# Side-chain swaps in an antibody Fv modelled against an EndoU nuclease domain

The surface covered by the binder was a patch of strands and adjoining loops on a bacterial EndoU nuclease domain-containing protein from Orbaceae. The strands presented aromatic side chains among lysines and arginines, while the loops were rich in glutamate and lysine. The binder was an antibody Fv of 223 residues. All structures and effects on binding described here were computed, and none was measured.

Target sequence: MDSKIRDPNIRVDKWIGDADVNGVQKGYISVRDPATGKWYKKEAETMFFPEHWSKRQTEMEIKSAFKNSKPHPQYKERWQGTSFSGLKMEGYYKKPNGTGATAWPMYKGNDK

Starting design: VH: QVQLQESGPGLVKPSETLSLTCTVSGFSVSNNYWHWVRQAPGKGLEWLGVIRRKGTTKYNTPFTSRLTISVDTSKNQFSLKLSSVTAADTAVYYCARRDRDSLDHWGQGTLVTVSS VL: EIVLTQSPDFQSVTPKEKVTITCRASQSVFSYLHWYQQKPDQSPKLLIKHASILESGIPSRFSGSGSGTDFTLTINSLEAEDAATYYCQQGLISPLTFGQGTKLEIK

Binder residues are marked HC (heavy chain) or LC (light chain), and unmarked residues belong to the target. Numbering runs sequentially along each chain and follows no antibody scheme. Each step applied one or more swaps to the baseline, meaning the best design up to that point, and was judged against it.

## CDR-H3 and CDR-L2 against the target loops

Step 1 made the swap HC Arg98Ile in CDR-H3, where the arginine had formed a salt bridge with Glu43 and rested against Ala44. Against the baseline, the swap was predicted to leave the Fv a poorer binder. The isoleucine made no lasting contact with the target, although neighbouring HC Arg97 came to lie against Tyr75. The shorter, branched side chain probably could not reach the loop carrying Glu43, and the arginine was kept.

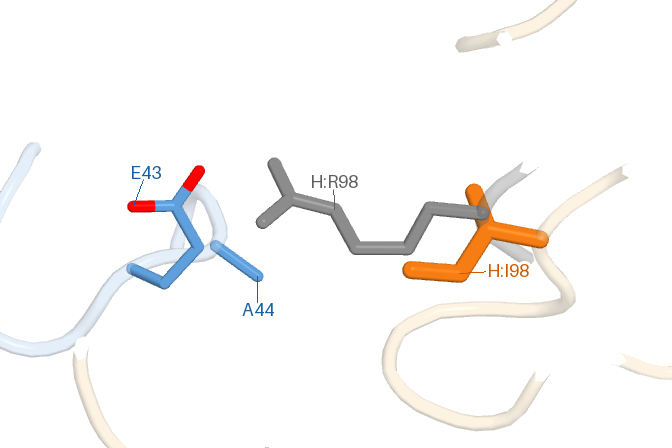
HC Arg98Ile beside Glu43 and Ala44, with the old side chain in gray, the new one in orange and target residues in blue. Each close-up shows one of several predicted models, with close polar atoms joined by dashes; some don't hold up in repeat predictions, and the text doesn't count them.

Step 2 combined LC His50Leu and LC Ser56Tyr in CDR-L2. The histidine had lain against Tyr92, and the serine had only grazed Lys76 and Glu77. The paired substitutions were roughly neutral with respect to predicted affinity for the target. The leucine preserved the contact with Tyr92, the new tyrosine leaned on Lys76, and HC Asp99 gained contact with Tyr75. The added packing may have been worth little, or the swaps may have offset each other. Neither was carried forward.

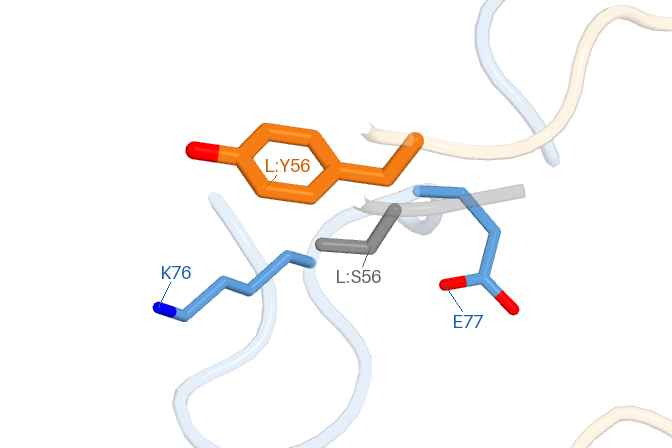
LC Ser56Tyr with target residues Lys76 and Glu77.

## CDR-L3 and the stretch from Tyr40 to Glu43

Step 3 paired LC Lys49Val in the framework with LC Leu92Arg in CDR-L3. The lysine had lain along Glu77 and Tyr92, forming a salt bridge with the glutamate. The leucine had touched Val31 and Lys42, with its backbone hydrogen-bonded to that of Glu43. The Fv bearing both swaps was predicted to stick to the target far worse than the baseline, which was retained. The variant could not be placed reliably on the target, so its contacts were unknown. Loss of the salt bridge and a new positive charge near Lys42 were both plausible causes, but could not be separated.

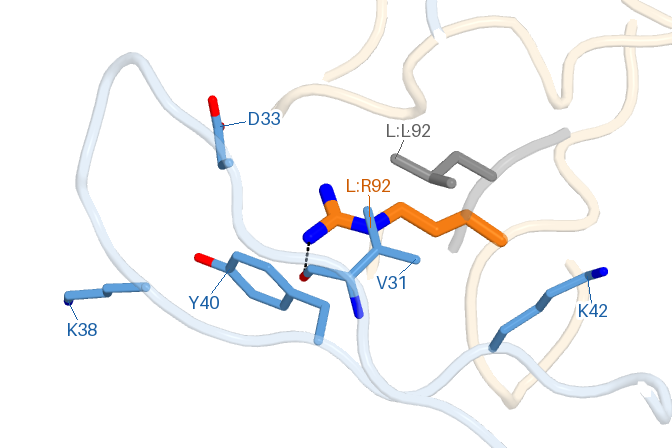
LC Leu92Arg with target residues Val31, Asp33, Lys38, Tyr40 and Lys42.

Step 4 introduced HC Tyr33Ser in CDR-H1 and LC Ile93Val in CDR-L3. The tyrosine had hydrogen-bonded to Tyr28, and the isoleucine had sat against Tyr40. Against the baseline, the pair was predicted to make the Fv a better binder. The serine had no stable partner on the target, the valine still met Tyr40, and HC Arg52 now lay against Tyr28. Removing the bulky ring may have let that arginine settle, or valine may have fitted its site more comfortably, but neither swap was tested alone. Both entered the baseline.

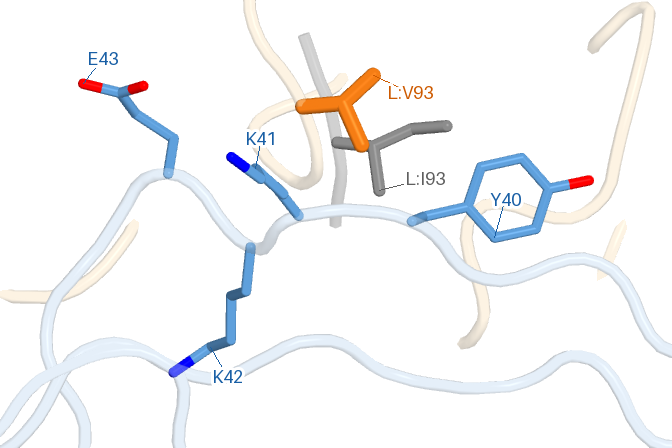
LC Ile93Val with target residues Tyr40, Lys41, Lys42 and Glu43.

Step 5 tested LC Ser94His, at a CDR-L3 position where serine had hydrogen-bonded to Glu43. The substitution greatly reduced predicted affinity for the target and was set aside. The histidine also hydrogen-bonded to Glu43 and pressed against it, but HC Arg52 lost its packing with Tyr28, as did HC Arg98 with Ala44. The ring probably crowded a site where both chains converged on the same glutamate, so that preserving the hydrogen bond was not enough.

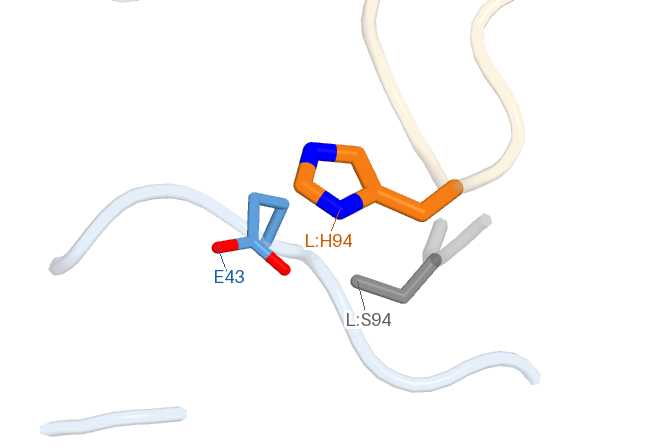
LC Ser94His with target residue Glu43.

Step 6 made the swap LC Val93Leu, replacing the valine that rested on Tyr40. The Fv bearing leucine was expected to hold the target less well than the baseline. The leucine still touched Tyr40, and LC His50 gained contact with Met1, so the contacts did not explain the result. Valine branches closer to the backbone and may have suited the shape of this loop better. It stayed in place.

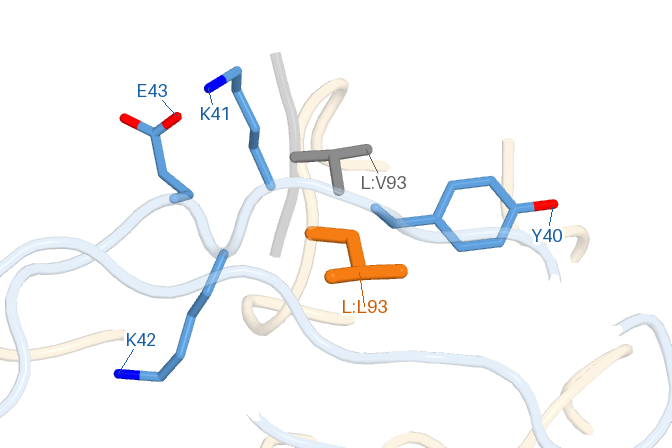
LC Val93Leu with target residues Tyr40, Lys41, Lys42 and Glu43.

## The light chain around Glu77

Step 7 introduced LC Glu55Asp in CDR-L2, where the glutamate had sat close to the like charge of Glu77. Relative to the baseline, the swap was predicted to yield a better binder. The aspartate remained near Glu77, while elsewhere LC Phe30 gained contact with Arg32 and Tyr40, and LC Leu92 with Tyr40. Shortening the side chain by a methylene may have eased the repulsion without removing it, allowing the light chain to sit more closely. The aspartate was carried forward.

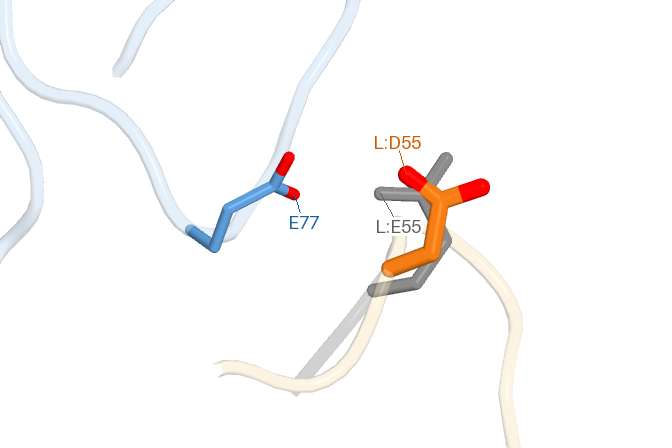
LC Glu55Asp with target residue Glu77.

Step 8 tested LC Ser56Trp at the adjacent position, whose backbone had hydrogen-bonded to Glu77. The substitution reduced computed affinity for the target, and the serine was kept. The tryptophan spread over Lys76, Glu77 and Pro96, and the Fv shifted on the target. HC Asp99 gained a hydrogen bond to Tyr92 but approached the like charge of Glu77, and HC Arg98 exchanged packing with Ala44 for packing with Glu43. HC Arg52 lost both its contact with Tyr28 and its hydrogen bond to the Glu43 backbone. Tyrosine had been tolerated here alongside LC His50Leu, so the larger indole may have exceeded what the site could hold without displacing the heavy chain.

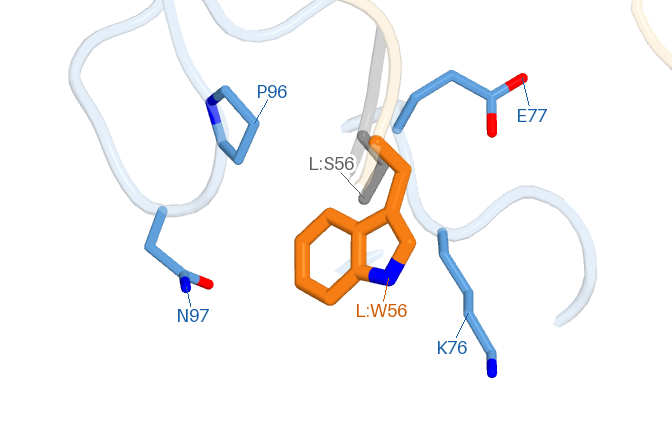
LC Ser56Trp with target residues Lys76, Glu77, Pro96 and Asn97, the old binder being laid onto the new pose.

Step 9 reversed a framework charge with LC Lys49Asp. The lysine had packed against Glu77 and Tyr92 and formed a salt bridge with Glu77, though it also lay near the positive Arg78. The Fv bearing this swap was predicted to bind far more weakly than the baseline. The aspartate formed a salt bridge with Arg78 and a hydrogen bond with Tyr92, and HC Asp104 gained a hydrogen bond to Tyr75. These apparently could not replace the long lysine side chain, which supplied both packing and a countercharge for Glu77 near the acidic LC Asp55. The lysine was retained.

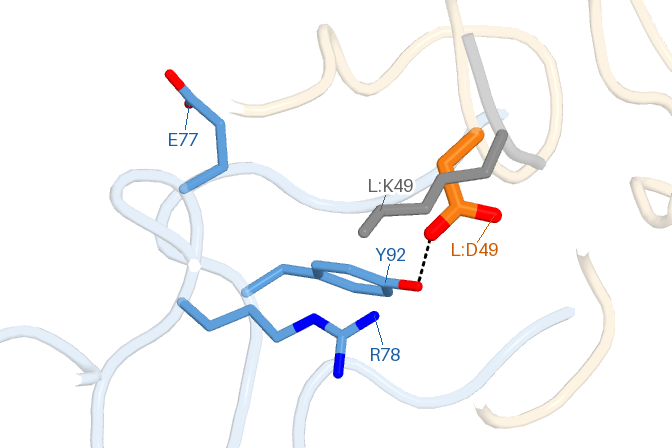
LC Lys49Asp with target residues Glu77, Arg78 and Tyr92.

## The heavy-chain loops at Trp104, Ile16 and Glu43

Step 10 combined HC Arg100Pro in CDR-H3 with LC Asp55Gln. The arginine had lain against Trp104, and the aspartate had been near Glu77. Against the baseline, the pair was predicted to leave the Fv a poorer binder, and neither swap was kept. The proline only brushed Ala44, Arg78 and Tyr92, and the glutamine scarcely reached Tyr75 and Glu77. The salt bridge from HC Asp101 to Lys42 disappeared, as did the contacts of LC Phe30 with Arg32 and Tyr40. Any relief of charge repulsion seemed to be outweighed, although this step alone could not apportion the loss.

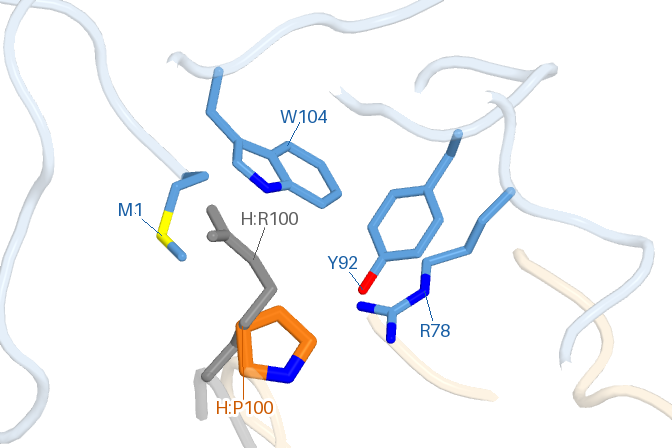
HC Arg100Pro with target residues Met1, Arg78, Tyr92 and Trp104.

Step 11 made the swap HC Lys54Thr in CDR-H2, where the lysine had made only glancing contact with Ile16. The substitution enhanced predicted affinity for the target. The threonine settled against Ile16 and LC Gln27 gained a hydrogen bond to Tyr40, while HC Arg52 lost its hydrogen bond to the Glu43 backbone. A compact side chain with a methyl group probably matched the hydrophobic isoleucine better than a flexible, charged one. This variant became the baseline.

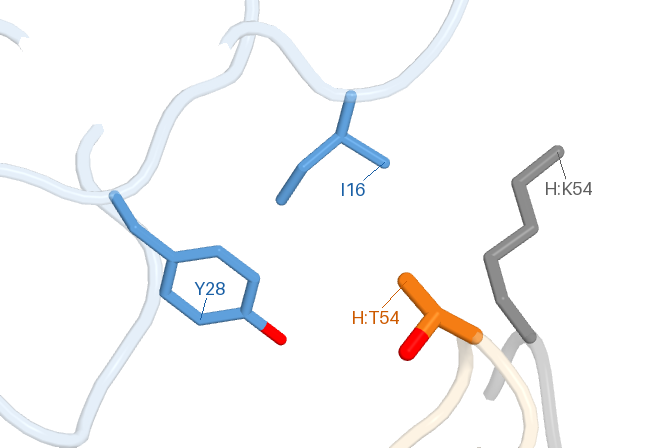
HC Lys54Thr with target residues Ile16 and Tyr28.

Step 12 tested HC Arg98Trp, replacing the arginine that paired with Glu43 and touched Ala44. The Fv bearing tryptophan was predicted to stick to the target about as well as the baseline. The indole lay against both Glu43 and Ala44, with no salt bridge. Taken with the isoleucine of step 1, this suggested that reaching the loop mattered, and that broad packing could stand in for charge pairing. The baseline kept its arginine.

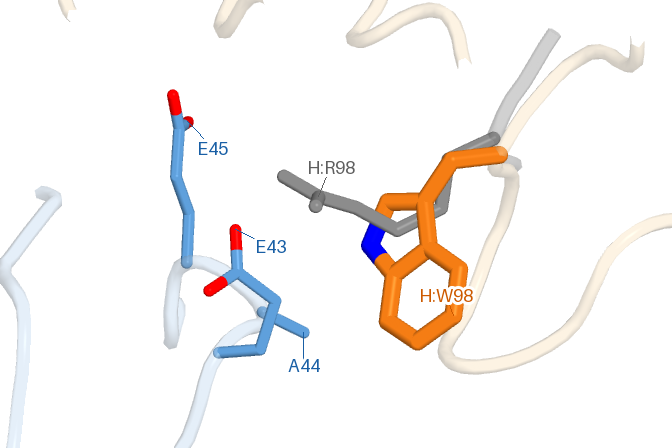
HC Arg98Trp with target residues Glu43, Ala44 and Glu45.

Step 13 applied HC Arg100Pro alone, again removing the side chain that rested on Trp104. Compared with the baseline, the swap was predicted to give a poorer binder and was not adopted. The proline met Tyr92 instead. HC Arg52 regained its hydrogen bond to the Glu43 backbone and LC Leu96 touched that residue, but HC Asp101 lost its salt bridge with Lys42 and LC Ser94 its hydrogen bond to Glu43. Both proline variants lacked the Trp104 contact and the Lys42 salt bridge, which suggested that proline removed useful packing and also altered the shape of CDR-H3.

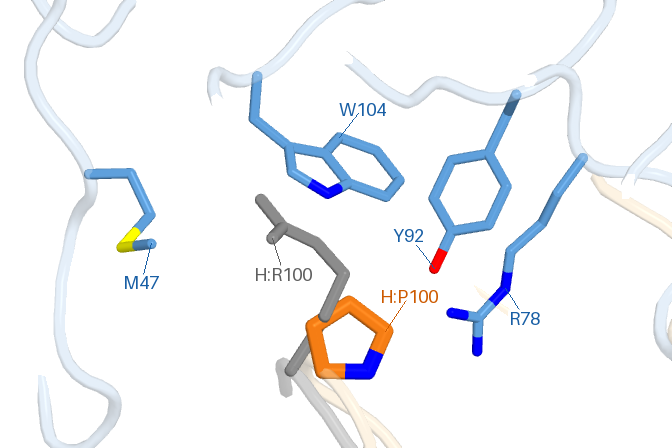
HC Arg100Pro with target residues Met47, Arg78, Tyr92 and Trp104.

Step 14 paired HC Arg52Tyr in CDR-H2 with LC Asp55Ser. The arginine had lain against Tyr28 and formed a salt bridge with Glu43, while the aspartate had neighboured Glu77. Together the substitutions sharply reduced modelled affinity for the target, and the baseline stood. The tyrosine touched and hydrogen-bonded to Glu43, and the serine only skimmed Glu77. LC Leu96 gained contact with Glu43, but LC Ser94 lost its hydrogen bond there and HC Thr54 came away from Ile16. Placing a neutral ring beside Glu43 was a likely cause, though a contribution from the serine could not be excluded.

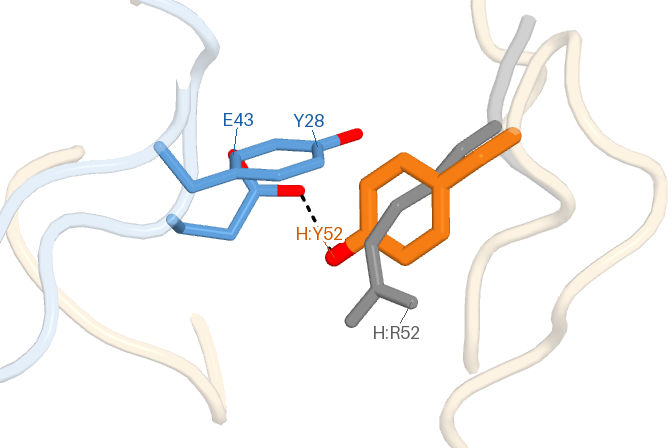
HC Arg52Tyr with target residues Tyr28 and Glu43.

Step 15 introduced HC Thr54Asn, replacing the threonine that sat against Ile16. The Fv bearing asparagine was expected to bind less well than the baseline, so the threonine was kept. The asparagine left Ile16 and only grazed Tyr28. LC Leu92 gained contact with Val31 and Lys42, but HC Arg52 parted from Tyr28, LC Phe30 parted from Asp33, and LC Gln27 lost a hydrogen bond to Lys38. Like lysine, asparagine ends in a polar group and probably offered Ile16 no suitable nonpolar surface.

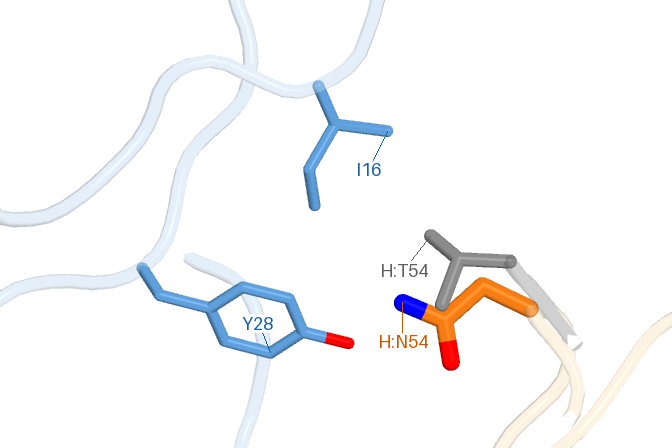
HC Thr54Asn with target residues Ile16 and Tyr28.

## The interface as a whole

The best design of the series was that of step 11, carrying HC Tyr33Ser, HC Lys54Thr, LC Glu55Asp and LC Ile93Val. It was predicted to bind far better than the starting design, and its interface was modelled with confidence.

Final design: VH: QVQLQESGPGLVKPSETLSLTCTVSGFSVSNNSWHWVRQAPGKGLEWLGVIRRTGTTKYNTPFTSRLTISVDTSKNQFSLKLSSVTAADTAVYYCARRDRDSLDHWGQGTLVTVSS VL: EIVLTQSPDFQSVTPKEKVTITCRASQSVFSYLHWYQQKPDQSPKLLIKHASILDSGIPSRFSGSGSGTDFTLTINSLEAEDAATYYCQQGLVSPLTFGQGTKLEIK

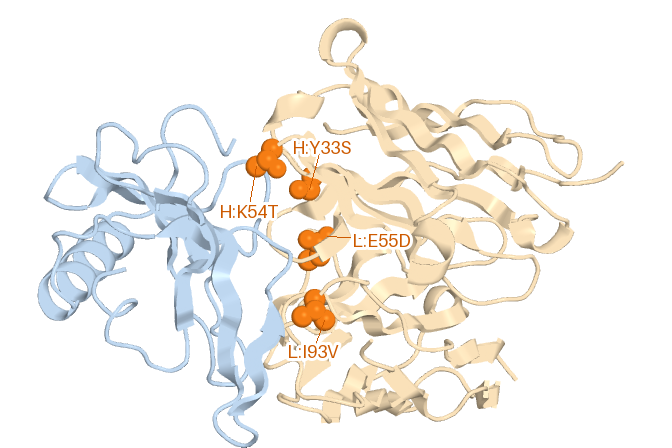
The whole final complex, with the target in pale blue, the binder in pale orange and the side chains that differ from the start as orange spheres.

The predictions favored a binder built around Glu43, which received salt bridges from HC Arg52 and HC Arg98, a hydrogen bond from the small LC Ser94, and a backbone hydrogen bond from LC Leu92. HC position 98 appeared to need reach more than charge, since tryptophan served about as well as arginine. Nearby, HC Arg53 paired with Glu45, HC Asp99 with Arg78 and HC Asp101 with Lys42, while LC Phe30 covered Val31 to Asp33 and Tyr40, although these binder positions were never varied.

Around that centre, the predictions favored long, positive side chains at LC position 49, against Glu77 and Tyr92, and at HC position 100, against Trp104. Compact residues were preferred elsewhere: threonine at HC position 54 for Ile16, valine over leucine at LC position 93 for Tyr40, and aspartate over glutamate at LC position 55. Serine at HC position 33 was supported only in combination with that valine. The changes to avoid, on these predictions, were an acid at LC position 49, histidine at LC position 94, tryptophan at LC position 56, isoleucine at HC position 98 and proline at HC position 100. Several of these made new contacts of their own, but at the expense of those already holding the modelled complex together.